The starting design was a 120-residue nanobody (VHH) modelled against a largely helical surface of its target, a nuclease.

Target sequence: MYEYQARLMNVVDGDTFDVTVDLGFRIHREIRLRLGGIDTHETHGVPKDSEEYQKGMEEKQFVETWFENVGPDEQEWPFVIRTEKTGKFGRYIAEVERKADGGILNDDLVTEFGDEIRYPE

Starting sequence: QVQLQESGGGLVQPGGSLRLSCAASGSISSKNRMGWYRQTPGNQRELVATIFSSGIKVYADSLKGRFTISRENAENTVYLQMNSLKPEDTAIYYCKYAYVTRRGSLEEYWGQGTQVTVSS

Computed backbone of the complex, before any changes:
């Protein structure tokens, strides 16, 4: 289990984000994360009038707002990521914590959207 | 159980405005979402807007800037302000209430629908 401070660069979809991580020693890295245990609906490569796209956009916008809720004093490293290893597709599998309130994105998504977005293990 | 009571639909001219409301009553979850979907004959119901009890708002891309969702948590009531209405907005608008049970199942409740007609 590795922990890194992080800030958001871009939300790709509800379970995939680009972040800058602080590795210490003034070394920063940009990586793409995949949320562990989560499989949101697709927003890429599906028709925009489809149920898949509509659900995916709802999930994505929820996550965008979640990342914005960083509190008044968080300026540089609002998040903590916890990861063990890369997935098979070269993405880091992670849990994302928000420092301002200790919220866990993986859990907050399940709370709001239910088992439909769980990734079976 | 949750009961939904919708109001505010009707006939309006292009460029006009309407405000829909939907009150939820019964066994209300503290963590829920309410929203509006719309449907035309022969088509699937499509998302218009959703608001979570936390205040997070989500809109269909095609409707950004014209429609605003809001809610009054104390009365479990959601509103949809529809401005600059176009004939293409003509549809039956359905209120939805949803929450996740302790077992992880998503429970959804739908209103009976209210007709919005945008015509000269």
């Amino acid at each position: 289990m590795y922990e890194y401070q992080a800030r958001l660069m871009n939300v790709v979809d509800g379970d995939t984000f680009d972040v800058t991580v602080d590795l210490g020693f003034r070394i920063h890295r940009e990586i793409r994360l995949r949320l562990g245990g989560i499989d949101t609906h697709e927003t890429h490569g599906v028709p925009k009038d489809s149920e898949e796209y509509q659900k995916g956009m709802e999930e994505k916008q929820f996550v965008e707002t979640w990342f914005e809720n960083v509190g008044p004093d968080e300026q540089e490293w609002p998040f903590v990521i916890r990861t063990e290893k890369t997935g098979k597709f070269g993405r880091y599998i992670a849990e994302v914590e928000r420092k301002a309130d200790g919220g866990i994105l993986n859990d907050d998504l399940v709370t709001e959207f239910g088992d439909e977005i769980r990734y079976p293990e | 159980q949750v009961q939904l009571q919708e109001s505010g639909g009707g006939l309006v001219q292009p460029g006009g405005s309407l405000r829909l409301s939907c009150a939820a009553s019964g066994s209300i979850s503290s963590k829920n979402r309410m929203g509006w979907y719309r449907q035309t004959p022969g088509n699937q119901r499509e998302l218009v807007a959703t608001i979570f009890s936390s205040g997070i708002k989500v809109y269909a891309d095609s409707l950004k800037g014209r429609f605003t969702i809001s809610r009054e948590n104390a009365e479990n009531t959601v509103y949809l302000q529809m401005n600059s209405l176009k004939p293409e907005d003509t549809a039956i608008y359905y209120c939805k209430y949803a929450y996740v049970t302790r077992r992880g199942s998503l429970e959804e409740y739908w209103g009976q629908g209210t007709q919005v007609t945008v015509s000269s």

All structures and outcomes here come from a predictive model, not from measurement, and real binding may differ. Residues are numbered sequentially along each chain, not by an antibody scheme.

CDR2 supplied much of the interface. Its Phe52 lay against target Phe62, Glu112 and Phe113, Ile56 against target Phe62 and Thr65, and Val58 against target Glu58 and Gln61. Binder Thr50 hydrogen-bonded to target Glu58, and the backbones of binder Leu47 and Tyr59 to target Gln54 and Gln61, respectively. Arg33 in CDR1, with Val100 and Gly104 in CDR3, met the target stretch from Glu112 to Asp115. This design was the first parent sequence, the running best against which each variant was compared.

## Variant 1: position 59

The CDR2 mutation p.Tyr59Arg was predicted to be harmless but brought no gain, and was not kept. Both residues hydrogen-bonded to target Gln61 through the backbone, which probably explains why the side chain mattered little.

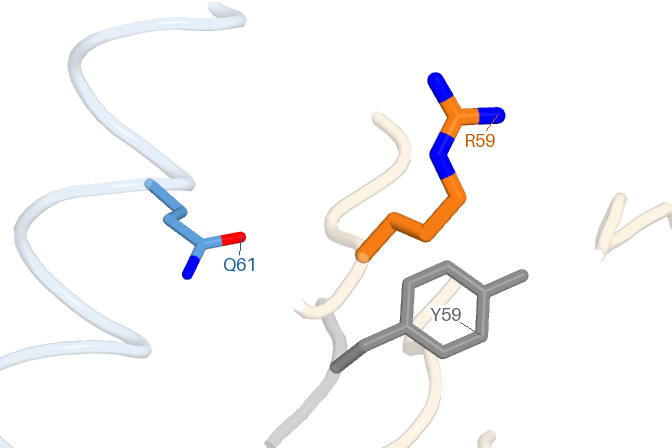
The site of p.Tyr59Arg beside target Gln61, with the old side chain gray, the new one orange and the target blue. Throughout, dashed lines are the polar contacts of just the one model drawn; some don't hold up in repeat predictions, and the text doesn't count them.

## Variant 2: positions 29, 33 and 58

Combining p.Ser29Phe and p.Arg33Phe in CDR1 with p.Val58Ile in CDR2 gave a variant that scored below the parent sequence. Binder Ser29 had made no steady contact, whereas Arg33 had rested on target Phe113 and hydrogen-bonded to the backbone of target Glu112, a bond that a phenyl ring cannot make. The model could not place the variant reliably, and no single mutation can be blamed.

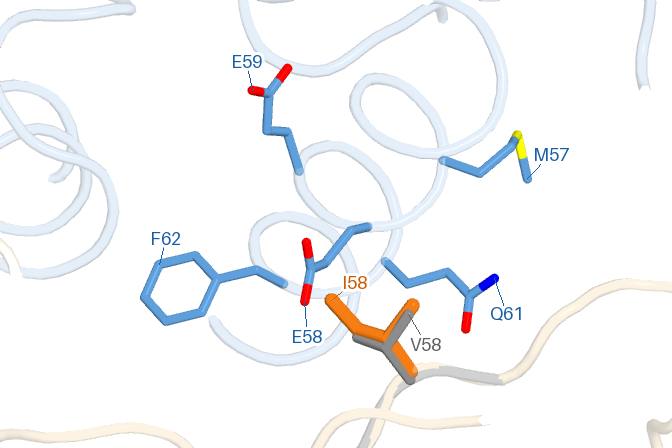
The p.Val58Ile site, overlaid on the parent's pose, near target Glu58, Gln61 and Phe62.

## Variant 3: position 106

In CDR3, p.Leu106Phe was computed to be unfavorable. The leucine had only grazed target Glu116, yet with the larger aromatic ring the binder had no dependable placement. So slight a contact does not explain the loss.

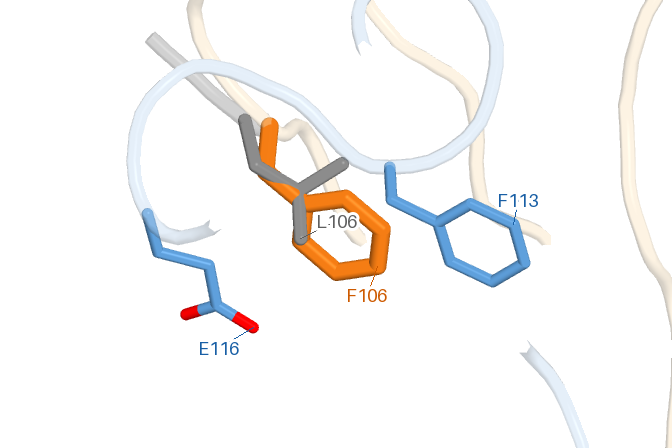
The p.Leu106Phe site with target Phe113 and Glu116.

## Variant 4: position 106

Removing that side chain with p.Leu106Gly was predicted to be harmful, and the binding geometry was again uncertain. Since both a larger and a smaller residue fared worse, leucine may have helped to shape CDR3.

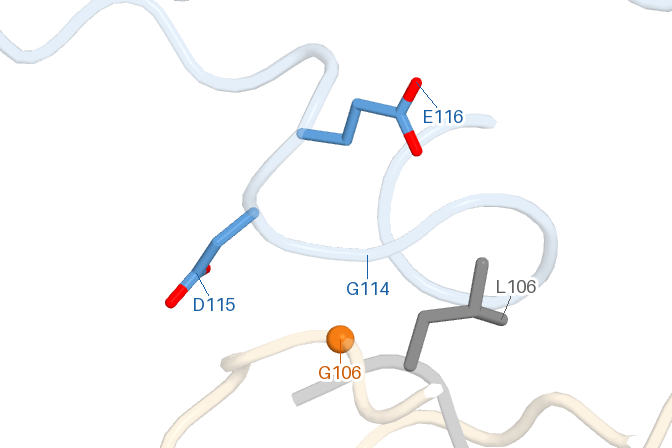
The p.Leu106Gly site with target Gly114, Asp115 and Glu116.

## Variant 5: positions 32, 50 and 103

With p.Asn32His, p.Thr50Phe and p.Arg103Leu, one in each CDR, the design was expected to be a weaker binder. In the parent sequence, Asn32 had no steady partner, Arg103 brushed target Asp115, and Thr50 hydrogen-bonded to target Glu58. Trading that hydroxyl for a bulky ring beside a carboxylate may have been costly, but the pose was unresolved and the mutations were not separated.

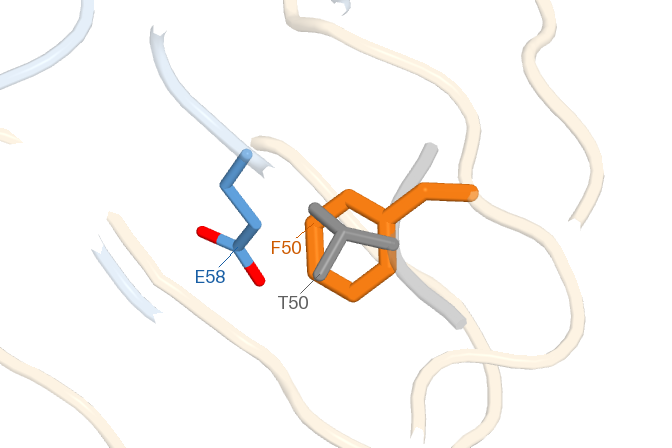
The p.Thr50Phe site beside target Glu58.

## Variant 6: position 100

By the model, p.Val100Gln in CDR3 made binding less likely. Valine had sat against target Phe113 and Gly114, and no trustworthy pose emerged with glutamine. A longer, polar side chain presumably suited this aromatic patch less than a compact, nonpolar one.

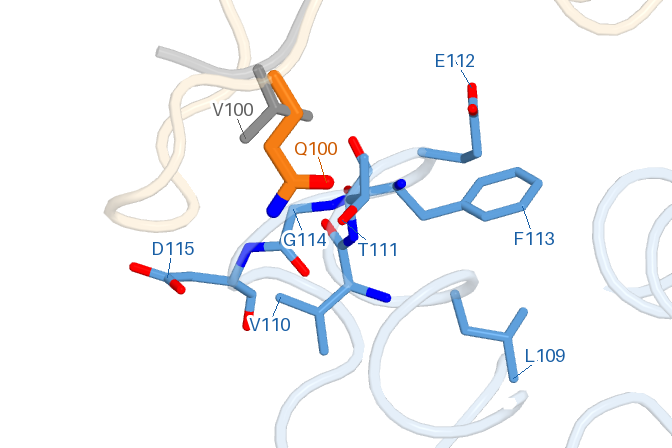
The p.Val100Gln site, overlaid on the parent's pose, with target Leu109 through Asp115.

## Variant 7: position 54

The CDR2 variant p.Ser54Ile scored far above the starting design and became the parent sequence. Serine had made no lasting contact, whereas isoleucine packed against target Phe62 and its backbone hydrogen-bonded to target Glu112. The backbone of binder Ser53 also gained a bond to that glutamate, while binder Leu47 lost its bond to target Gln54. Covering the aromatic ring with a hydrophobic side chain plausibly seated the loop where its backbone could reach the carboxylate.

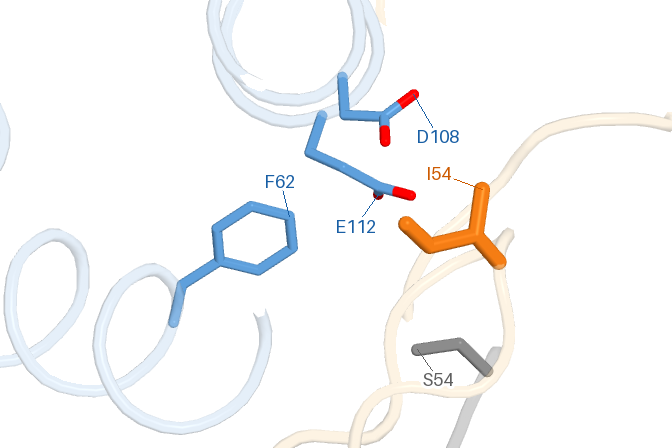
The p.Ser54Ile site among target Phe62, Asp108 and Glu112.

## Variant 8: position 106

On the new parent sequence, p.Leu106Tyr was computed to be unfavorable. Leucine now lightly touched target Glu112 and Phe113, and tyrosine held no steady contact. That small difference explains little, though the result fits a role for leucine in shaping CDR3.

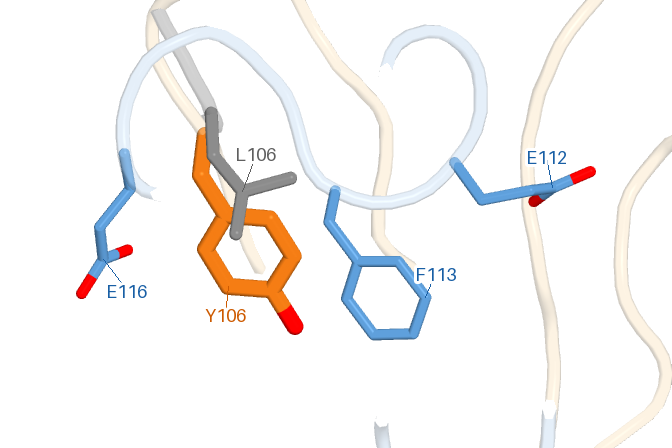
The p.Leu106Tyr site with target Glu112, Phe113 and Glu116.

## Variant 9: position 53

A far weaker binder was expected from p.Ser53Arg in CDR2. Serine had bonded to target Glu112 through both backbone and hydroxyl, while the arginine variant could not be positioned with confidence. Although its charge complements glutamate, arginine was perhaps too long for this close approach.

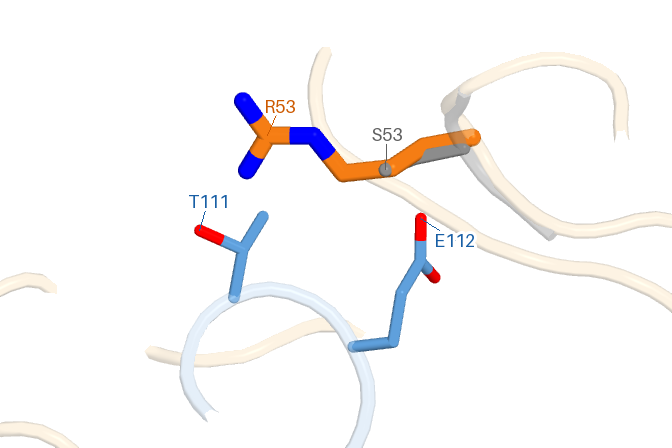
The p.Ser53Arg site beside target Thr111 and Glu112.

## Variant 10: position 53

The acidic replacement p.Ser53Glu scored below the parent sequence. The backbone bond to target Glu112 survived, but the hydroxyl's bond was gone and like charges now sat close together, probably repelling. Both substitutions suggest that a small hydrogen-bond donor suited this position.

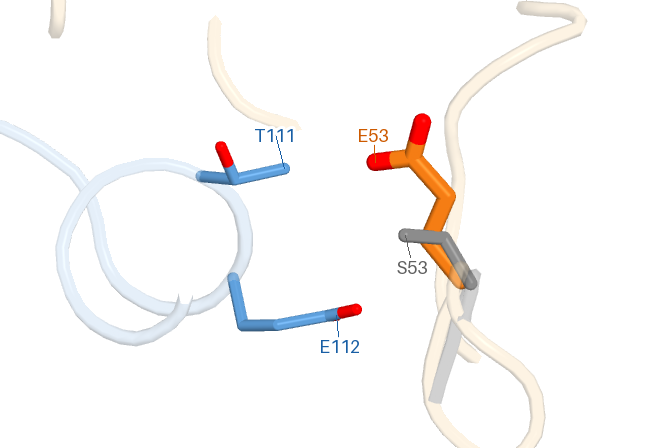
The p.Ser53Glu site beside target Thr111 and Glu112.

## Variant 11: position 103

In CDR3, p.Arg103Asn scored about level with the parent sequence and was not retained. Either residue only skimmed target Asp115, so the positive charge apparently contributed little. A new hydrogen bond from binder Gln44 to target Gln54 brought no overall benefit.

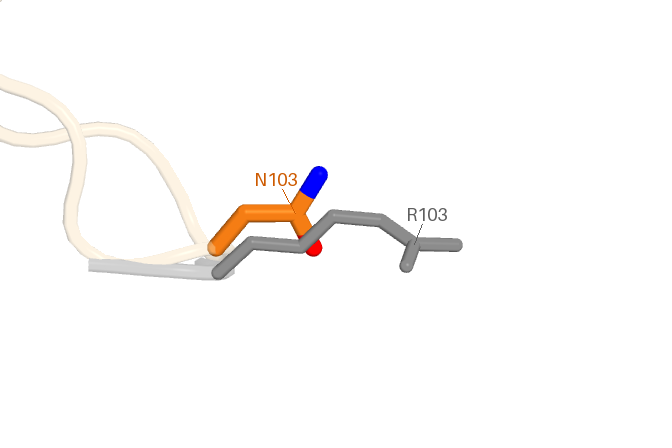
The p.Arg103Asn site, with no target residue close enough to draw.

## Variant 12: position 58

On its own, p.Val58Ile was predicted to be helpful, and it was carried forward. Valine had by now been lying against target Gln61 and Phe62, whereas isoleucine lay against target Glu58 and Gln61. The extra carbon may have fitted this helix better, even though binder Thr50 lost its hydrogen bond to target Glu58 and binder Phe52 its packing there. The same mutation had been part of variant 2, on an earlier parent, so a losing combination need not condemn each member.

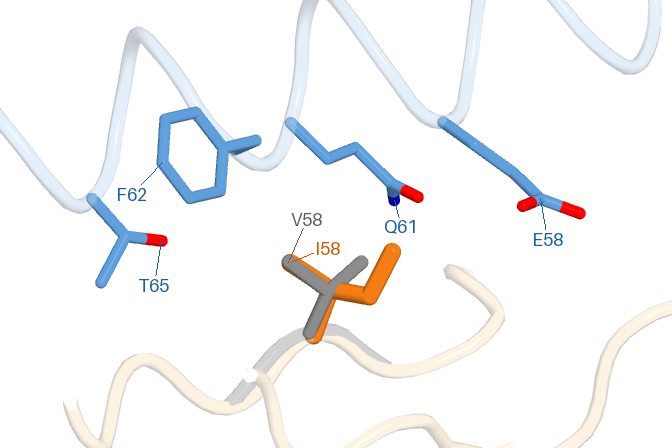
The p.Val58Ile site with target Glu58, Gln61, Phe62 and Thr65.

## Variant 13: position 106

Repeated on the updated parent sequence, p.Leu106Tyr scored far below it. Tyrosine, like leucine, made only glancing contact with target Glu112 and Phe113. Further away, binder Leu47 lost its packing against target Glu58, and binder Asp61 its hydrogen bond to target Gln61. The change in CDR3 may therefore have shifted how the framework sat.

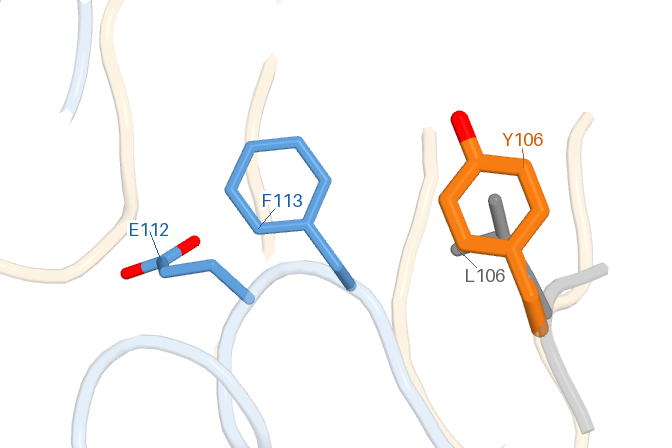
The p.Leu106Tyr site near target Glu112 and Phe113.

## Variant 14: positions 33, 54 and 104

Together, p.Arg33Tyr, p.Ile54Thr and p.Gly104Arg made the design far less likely to bind, by the model, and left its pose undetermined. Binder Arg33 had leaned on target Phe113, Ile54 had covered target Phe62 and Asp108, and Gly104 had shared a backbone hydrogen bond with target Asp115. Given variant 7, the smaller, more polar threonine is a reasonable suspect, but its effect was not isolated.

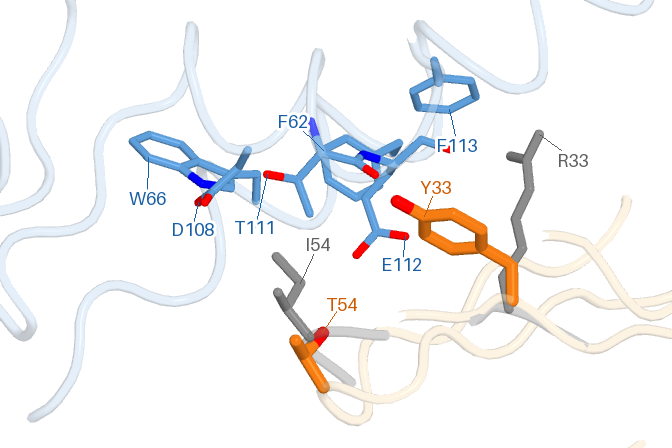
The p.Ile54Thr and p.Arg33Tyr sites, overlaid on the parent's pose, near target Phe62, Asp108, Glu112 and Phe113.

## Variant 15: position 104

The CDR3 mutation p.Gly104Met was computed to be roughly neutral and was not adopted. Methionine preserved the backbone-to-backbone bond with target Asp115 and added packing against it. Glycine thus seemed dispensable, but a nonpolar chain on a charged loop residue offered no evident advantage.

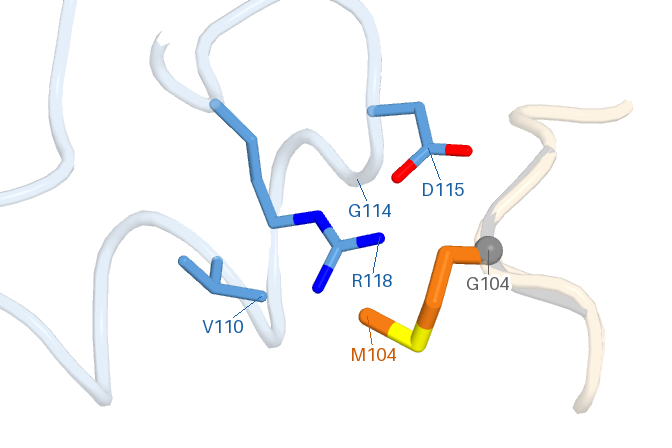
The p.Gly104Met site with target Val110, Gly114, Asp115 and Arg118.

## Variant 16: position 103

With p.Arg103Gly, predicted binding was essentially unchanged, and the parent sequence stayed. Contact with target Asp115 remained marginal. As with asparagine, the result suggests that this CDR3 side chain did little at the interface.

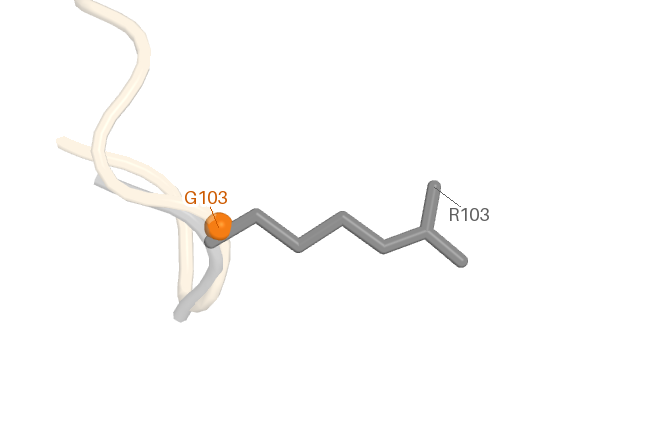
The p.Arg103Gly site, with no target residue within drawing distance.

## Variant 17: positions 33, 57 and 105

The variant carrying p.Arg33His, p.Lys57Ile and p.Ser105Arg was expected to be a stronger binder, and all three mutations were kept. In CDR1, histidine exchanged arginine's packing against target Phe113 for a hydrogen bond to target Glu112. Position 57 in CDR2 still only grazed target Thr65, and position 105 in CDR3 still had no steady partner. The histidine bond was the visible change, but the gain belongs to the combination.

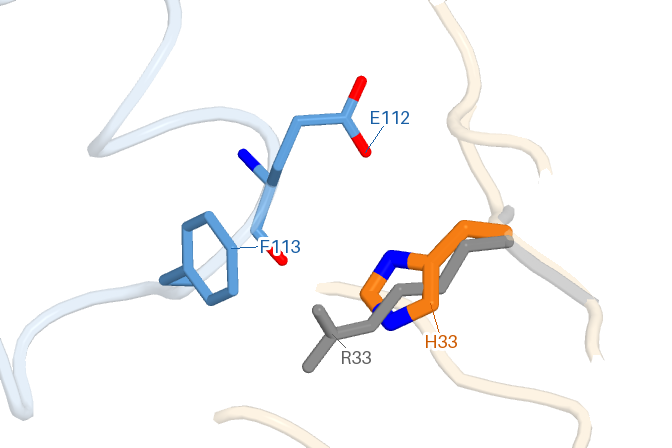
The p.Arg33His site beside target Glu112 and Phe113.

## The resulting design

Variant 17 was the best overall, scoring far above the start with a confidently predicted interface. It carried p.Arg33His, p.Ser54Ile, p.Lys57Ile, p.Val58Ile and p.Ser105Arg.

Final sequence: QVQLQESGGGLVQPGGSLRLSCAASGSISSKNHMGWYRQTPGNQRELVATIFSIGIIIYADSLKGRFTISRENAENTVYLQMNSLKPEDTAIYYCKYAYVTRRGRLEEYWGQGTQVTVSS

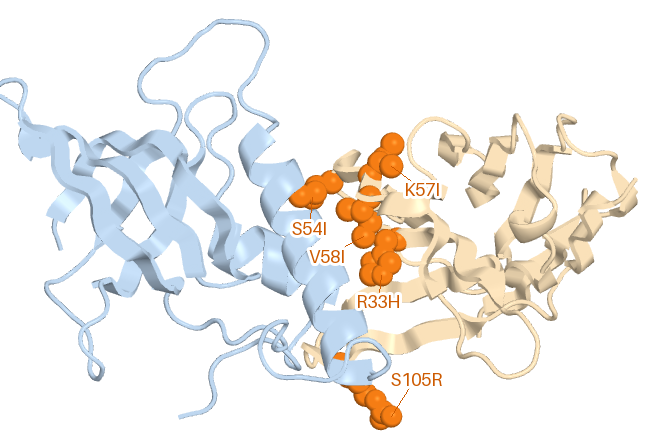
The whole final complex, with the target pale blue, the binder pale orange and side chains that differ from the start as orange spheres.

## What the target wants

The predictions favor a hydrophobic CDR2 face, with binder Phe52, Ile54 and Ile56 gathered around target Phe62, and binder Ile58 against target Glu58 and Gln61. They also favor hydrogen-bond donors around target Glu112: the small hydroxyl of binder Ser53, the backbone at binder positions 53 and 54, and possibly His33. In CDR3, they prefer compact, nonpolar Val100 against target Phe113, and leucine at position 106 despite its slight contact.

Polar framework contacts complete the modelled interface, pairing binder Tyr37, Gln44, Arg45 and Asp61 with target Glu58, Asp49, Gln54 and Gln61, respectively, though none was tested by mutation. Binder positions 59 and 104, which bond through the backbone, tolerated the replacements tried, as did the peripheral position 103. The predictions argue against a long or charged residue at binder position 53, glutamine at 100, and aromatic residues or glycine at 106.